The target is a PAS domain-containing protein from Thalassobaculum.

Target sequence: MQDVMISRALTSARMRSPLVREAYAYWAGKKRGDLLPARADVDPVDIPRILPHISLVEREAETGRYRYRLFGSALVDILGKEPTGKYLDEIYPDFELSESRRYRDQVFEMGKPSHRIGRPSLRFPKDFVTVERLYLPLAENGRRVDMVMGVLVFSMDSLEG

Starting minibinder: MSRERFEELYEEGKETVRGAIEDAKEQGLSSEELKFALNVDLNVIMNSFSKEQKKRLYEEAIKIVEEQKDLGGIDKEAVLKNLRERLKKV

Structure prediction before any mutation:
């Protein structure tokens, strides 16, 4: 039984962060018809404001494990370490049961963006109240997802500020 | 693009416009934020559309916005002006 997000189509009106909206627009502009952008279509020169907030994750074919291929400097500051080249299940003990795993699985299988605002689903050194994250599928051949670009923006409890 | 695929995307496009309006009202977005959202979302849907197919969806989007009785604090005319300008550029 497939766990499918059966809500209405994703709208950028739900995206609160300008960085997330800009990333969505950038990714959308790289598509060719129904074909998904490849990793090579994402050019760091085009997106200097977004790049620090980006992760690239691939799923290893043999094991089904997720591995970071890029982890932006703003995300490094949040995590407190540099995880590029490492497996997510080694970094985050609860990864396999996490919301992050489930939605990444859906993006890899369905080839559709995933957006969420809510409490962080993975543990970080700082006690953030919310994360806004957007998972965007990438495919070398335009069709079979082989990489997911994640855009993440974290915030502290803003009720006091 | 097959007729079936176009019809799927066209219906998705209509639902996306309606969803953007509902999300904008729920989130308290400004007129500028809704205009931006519609521009981005429609571009995603119409990426593979012909010139005539784009015109058709823009016309439908305008109709959907015109039919809204209440956009909260959003300036309906500004949103319509934006869509009409986009339609002209197709």
């Amino acid at each position: 039984m497939q766990d499918v997000m059966i809500s209405r189509a994703l709208t950028s009106a739900r995206m609160r962060s300008p960085l997330v909206r800009e990333a969505y627009a950038y990714w959308a502009g790289k598509k060719r018809g129904d074909l998904l952008p490849a990793r090579a279509d994402v050019d760091p020169v085009d997106i200097p404001r977004i790049l620090p907030h980006i992760s690239l994750v691939e799923r290893e074919a043999e094991t089904g494990r997720y591995r970071y291929r890029l982890f932006g400097s703003a995300l490094v500051d949040i995590l407190g370490k540099e995880p590029t080249g490492k497996y997510l299940d080694e970094i985050y003990p609860d990864f396999e049961l996490s919301e992050s795993r489930r939605y990444r699985d859906q993006v890899f299988e369905m080839g559709k963006p995933s957006h969420r605002i809510g409490r962080p689903s993975l543990r970080f050194p700082k006690d953030f109240v919310t994360v806004e994250r957007l998972y965007l599928p990438l495919a070398e051949n335009g069709r079979r997802v082989d990489m997911v670009m994640g855009v993440l923006v974290f915030s502290m409890d803003s009720l006091e500020g | 693009m097959s007729r079936e695929r176009f019809e799927e995307l066209y219906e998705e496009g209509k639902e996306t416009v309606r969803g953007a309006i509902e999300d904008a009202k729920e989130q308290g977005l400004s007129s500028e934020e809704l205009k931006f959202a519609l521009n981005v979302d429609l571009n995603v849907i119409m990426n593979s559309f012909s010139k005539e197919q784009k015109k058709r969806l823009y016309e439908e989007a305008i109709k959907i916005v015109e039919e809204q009785k209440d956009l909260g604090g959003i300036d309906k005319e500004a949103v319509l002006k934006n869509l009409r300008e986009r339609l002209k550029k197709v």

Every structure and outcome here comes from computational prediction, and none has been confirmed by experiment.

The first variant was Phe36Tyr + Ala37Val + Asp41Ser, all on the binder's second helix. Phe36 had rested against the target's Arg21, Ala37 had contacted its Ser12 and Ala13, and Asp41 had touched its Thr11 and hydrogen-bonded to both the side chain and backbone of its Ser12. Predicted binding was reduced, with no reliable pose. Serine may be too short to replace aspartate's bonds, though the other mutations could have contributed.

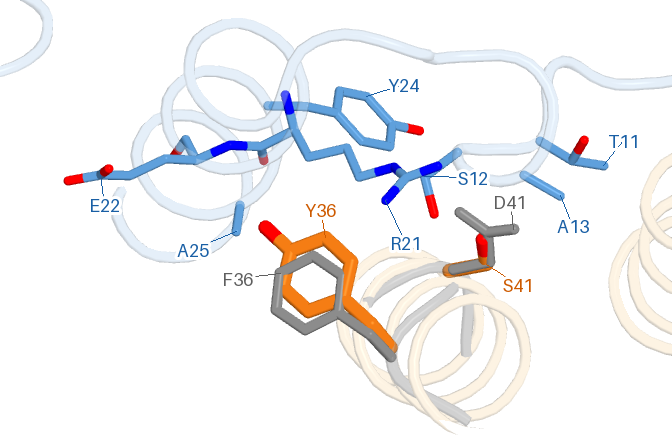
Asp41Ser and Phe36Tyr overlaid on the earlier pose near the target's Ser12 and Arg21, with old side chains gray, new ones orange and target residues blue. In every panel, a dashed line is a polar contact in that particular model; the description keeps to bonds found in a majority of the models.

Next came Gly19Tyr + Ala37Ser + Leu71Trp. Gly19, on the first helix, had grazed the target's Arg8 and Thr11, Ala37 had sat by its Ser12 and Ala13, and Leu71 had no lasting contact. Predicted binding improved, and this became the working design. Tyr19 lay against the target's Arg8, Ser37 hydrogen-bonded to its Ser12 and Ala13 backbone, and Trp71 made no lasting contact either. The added ring and hydroxyl could both have helped.

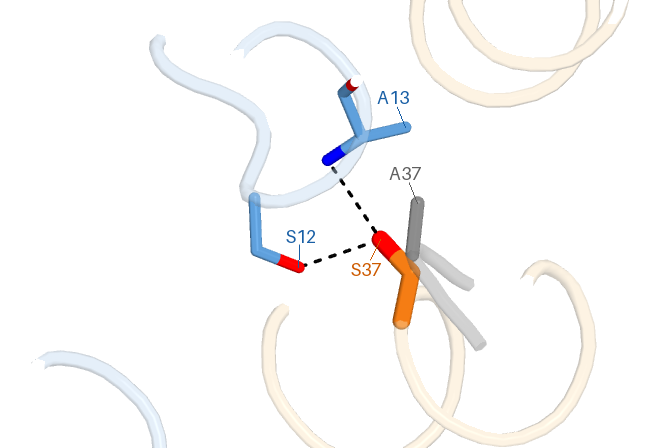
Ala37Ser beside the target's Ser12 and Ala13.

In Glu15Gln + Leu29Tyr + Asn43Leu, only the loop residue Leu29 had been in steady contact, with the target's Ala13. Predicted binding was sharply reduced, and the binder could not be placed with confidence. Tyrosine may have been too bulky there, but the cause is unresolved.

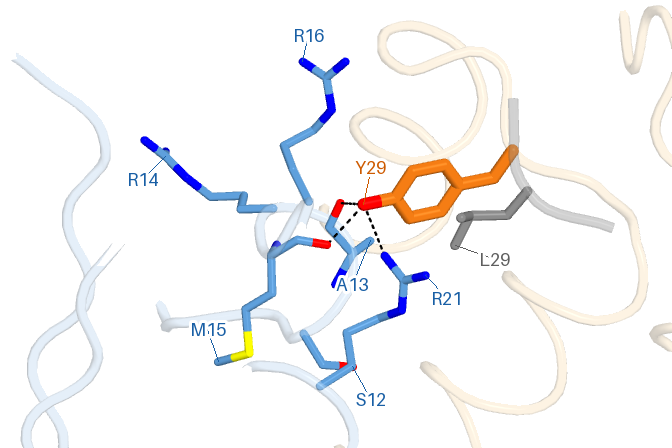
Leu29Tyr near the target's Ala13, Arg14 and Arg21.

Glu15Asn + Phe36Ser + Asp41Ala changed a glutamate without a steady partner, a ring now resting on the target's Ala25, and the aspartate bonded to its Ser12. The result was greatly reduced predicted binding and an uncertain pose. Alanine's side chain cannot hydrogen-bond and serine offers little packing surface, so two contacts were probably weakened at once.

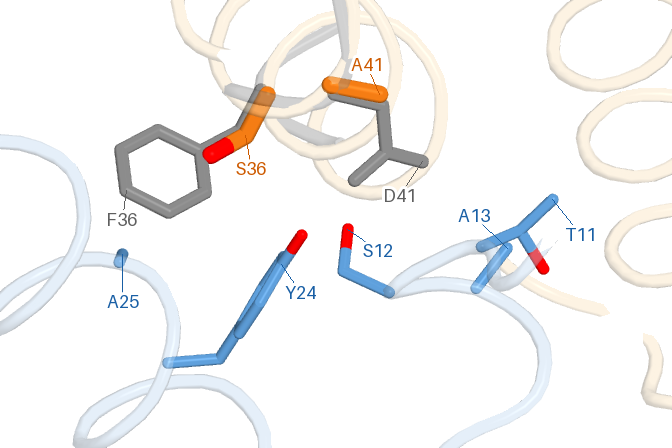
Asp41Ala and Phe36Ser overlaid on the earlier pose, near the target's Ser12 and Ala25.

Arg5Glu + Ser48Tyr followed. Arg5 had paired with the target's Asp34 in the starting design but no longer did so steadily, while Ser48 touched that same aspartate. Predicted binding was much reduced, and no dependable pose emerged. Glutamate might repel the aspartate, and tyrosine might crowd its loop.

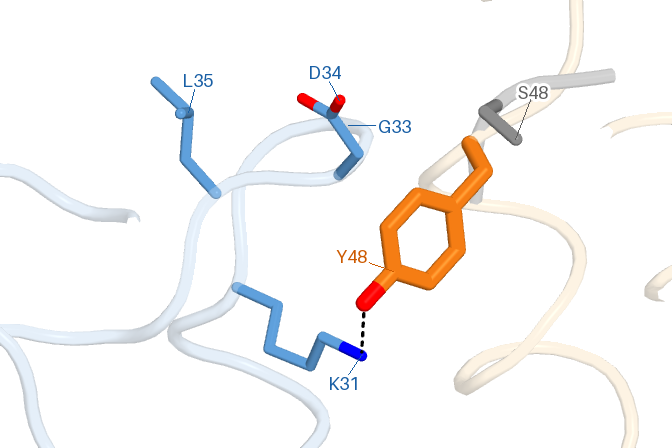
Ser48Tyr near the target's Gly33 and Asp34.

Arg3Glu + Thr16Ile altered the first helix, where Arg3 had no regular partner and Thr16 brushed the target's Ala9, Leu10 and Thr11. This greatly improved predicted binding, and both mutations were carried forward. Neither residue gained contacts, but the binder's Glu15 and Gln27 now hydrogen-bonded to the backbone of the target's Ala9 and Arg14, respectively. Isoleucine suits a helix better than threonine does, so the helix may have settled more favorably.

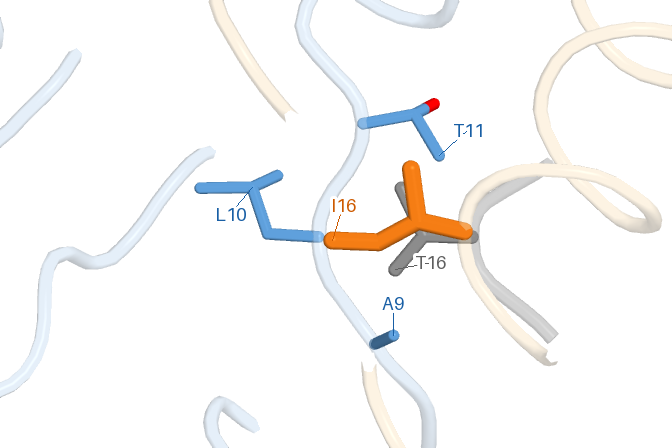
Thr16Ile beside the target's Ala9, Leu10 and Thr11.

The next variant was Phe36Tyr + Ser48Ala + Val65Ala. Phe36 had leaned on the target's Ala25, Ser48 had hydrogen-bonded to its Asp34 backbone, and Val65, on the third helix, had no stable contact. With predicted binding improved, this became the working design. Tyr36 kept the same partner and Ala48 traded its bond for simple packing, which does not explain the gain. Tyr36 was evidently tolerated here, shifting suspicion in the first variant toward the other mutations.

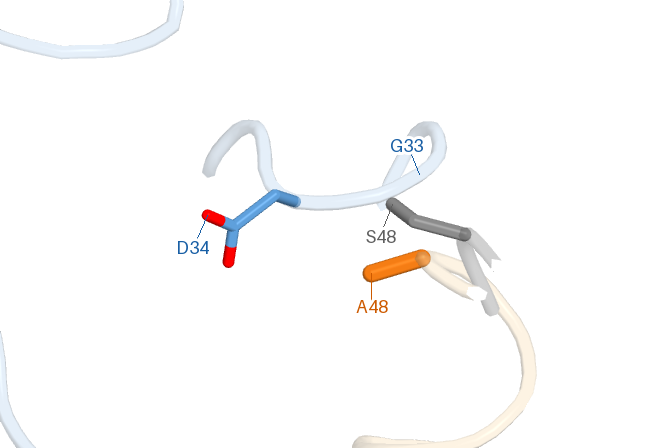
Ser48Ala next to the target's Gly33 and Asp34.

In Leu29Met + Glu33Gln + Tyr36Phe, Leu29 had touched the target's Ala13 and Tyr36 its Ala25, while Glu33 had no persistent partner. Predicted binding was reduced. Met29 also reached the target's Arg21, but Phe36 lost steady contact and the binder's Gln27 slipped off the target's Arg14. Those losses may have outweighed methionine's longer reach.

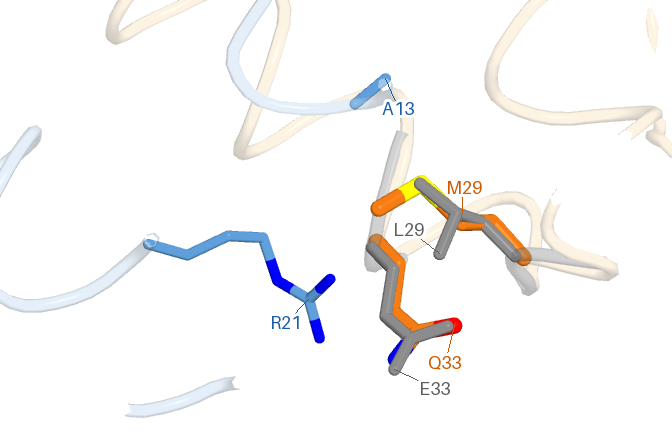
Leu29Met and Glu33Gln with the target's Ala13 and Arg21.

Tyr19Leu + Asn47Ser + Ala48Val replaced residues lying against the target's Arg8, Gly33 and Asp34, respectively. Predicted binding came out strongly reduced. All three replacements added contacts, including a hydrogen bond from Ser47 to the target's Gly33 backbone, but the binder's Glu15 lost its bond to the target's Ala9. Leucine may be a poorer partner for arginine than a flat ring is, and branched valine may fit less well than alanine.

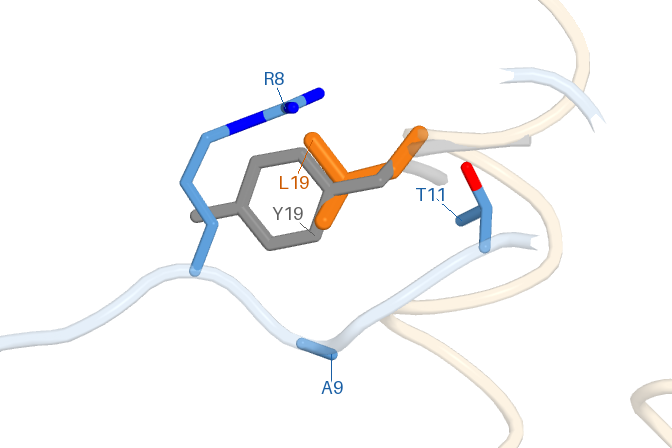
Tyr19Leu near the target's Arg8 and Ala9.

Before Arg5Lys + Glu15Ile + Ala24Val, Arg5 had regained its salt bridge with the target's Asp34, Glu15 was bonded to its Ala9 backbone, and Ala24 skimmed its Ala13. Predicted binding was reduced by a wide margin. All three new residues made only glancing contact. Trading two polar links for these was a likely cost, since isoleucine's side chain cannot hydrogen-bond and lysine lacks arginine's broad, forked tip.

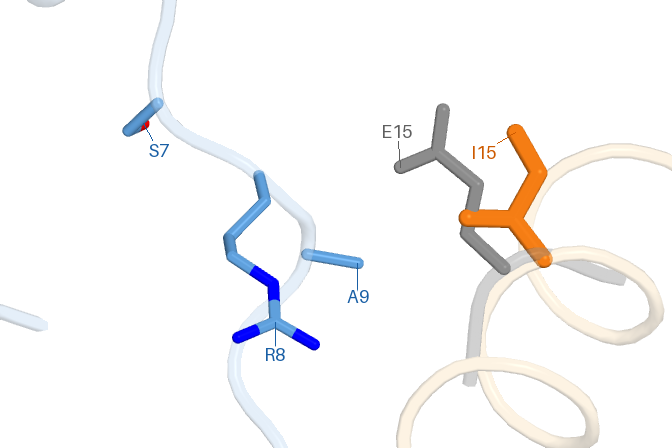
Glu15Ile beside the target's Ser7, Arg8 and Ala9.

Glu15His + Ala48Tyr put rings in place of the glutamate bonded to the target's Ala9 and the alanine against its Asp34. Predicted binding was greatly reduced, leaving the pose in doubt. Both variants containing Tyr48 had now ended this way, suggesting limited room, although losing Glu15 could also account for this one.

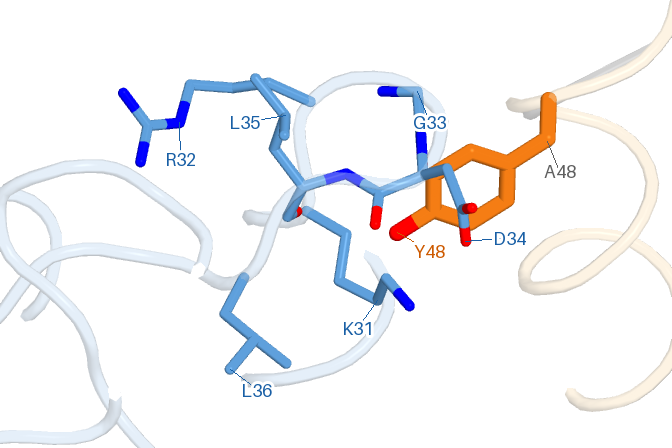
Ala48Tyr overlaid on the earlier pose, by the target's Gly33, Asp34 and Leu35.

Glu12Lys + Ala20Asn + Asp41Ser came next. Glu12 had lightly touched the target's Ala9, Ala20 had grazed its Thr11 and Ala13, and Asp41 still bonded to its Ser12. A large reduction in predicted binding followed, with no trustworthy placement. Every variant lacking Asp41 had lost its pose, which suggests an anchoring role, though it was never mutated alone.

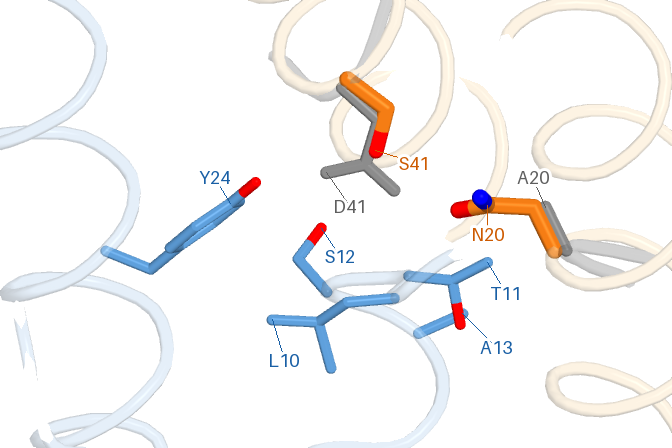
Asp41Ser and Ala20Asn overlaid on the earlier pose, near the target's Thr11, Ser12 and Ala13.

Arg5Lys + Tyr19Asp revisited the salt bridge to the target's Asp34 and the ring on its Arg8. This reduced predicted binding. Asp19 formed a salt bridge with the target's Arg14, but Lys5 held no steady contact and the binder's Glu15 lost its backbone partner. The new charge pair apparently could not make up for what was lost.

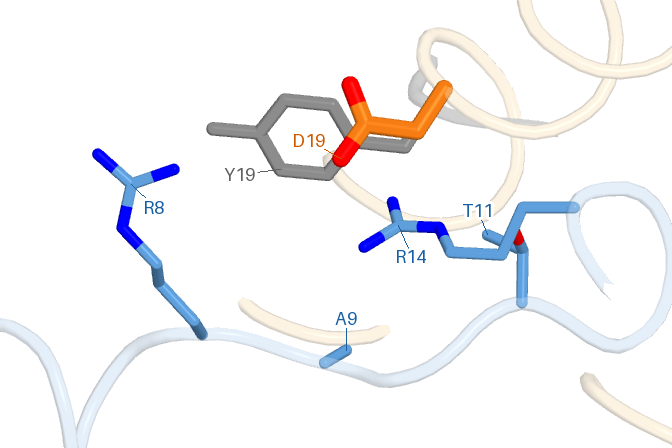
Tyr19Asp with the target's Arg8 and Arg14.

In Gln27Glu + Tyr36Met + Asn47Ser, the old residues had rested on the target's Arg14, Ala25 and Gly33, respectively. Predicted binding was again reduced. Glu27 paired with the target's Arg16 and Ser47 bonded to its Gly33 backbone, but Met36 found no steady partner. Exposed polar links often gain little because water competes for them, so the lost ring contact may have mattered more.

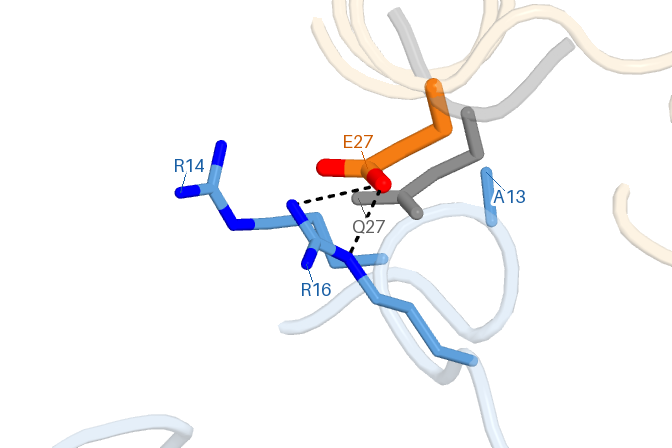
Gln27Glu near the target's Arg14 and Arg16.

Glu15Asp + Ala24Glu + Asn47Gln changed the glutamate bonded to the target's Ala9, the alanine skimming its Ala13 and the asparagine on its Gly33. Predicted binding was heavily reduced, and no convincing pose remained. Aspartate may fall short of the target's backbone, while the two longer side chains may crowd their sites.

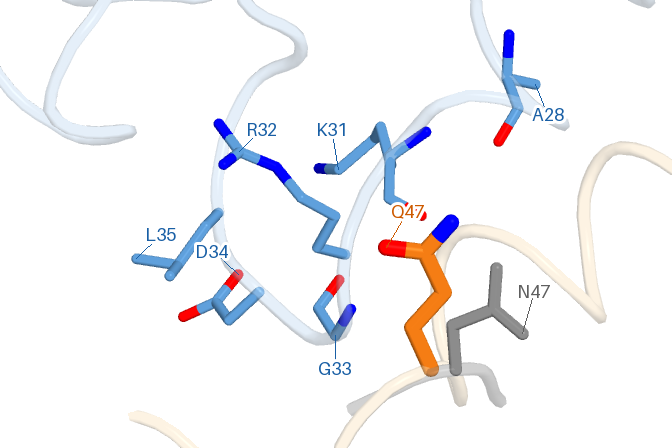
Asn47Gln overlaid on the earlier pose, near the target's Lys31, Gly33 and Asp34.

The best design overall carried Arg3Glu + Thr16Ile + Gly19Tyr + Phe36Tyr + Ala37Ser + Ser48Ala + Val65Ala + Leu71Trp. Its predicted binding was greatly improved over the start, and its interface was modelled with confidence.

Final sequence: MSEERFEELYEEGKEIVRYAIEDAKEQGLSSEELKYSLNVDLNVIMNAFSKEQKKRLYEEAIKIAEEQKDWGGIDKEAVLKNLRERLKKV

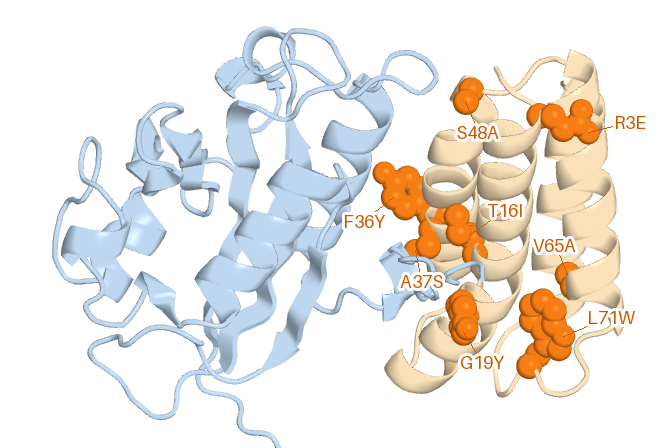
The final complex, with the target pale blue, the binder pale orange and side chains that differ from the start as orange spheres.

The predictions favor two binder helices that supply polar partners to the target's Arg8 to Arg14 stretch. On the first, Glu15 bonded to the target's Ala9 backbone, Tyr19 lay against its Arg8, and Asp23 engaged its Arg8 and Thr11. Gln27 and the loop's Leu29 covered the target's Arg14 and Ala13. On the second helix, Ser37 and Asp41 both hydrogen-bonded to the target's Ser12.

Beside these, the favored design used Tyr36, Val40 and Val44 to pack along the target's helix at Tyr24, Ala25 and Ala28. Compact Asn47 and Ala48 met the target's Gly33 and Asp34, with the binder's Arg5 supplying a salt bridge to that aspartate.

Because mutations always came in groups, single-position lessons remain inferences. The predictions argue against replacing the binder's Arg5, Glu15 or Asp41, removing the rings at its positions 19 and 36, or adding bulk at 24, 29 and 48. They also suggest that a new salt bridge is a poor trade when established contacts are lost along the way.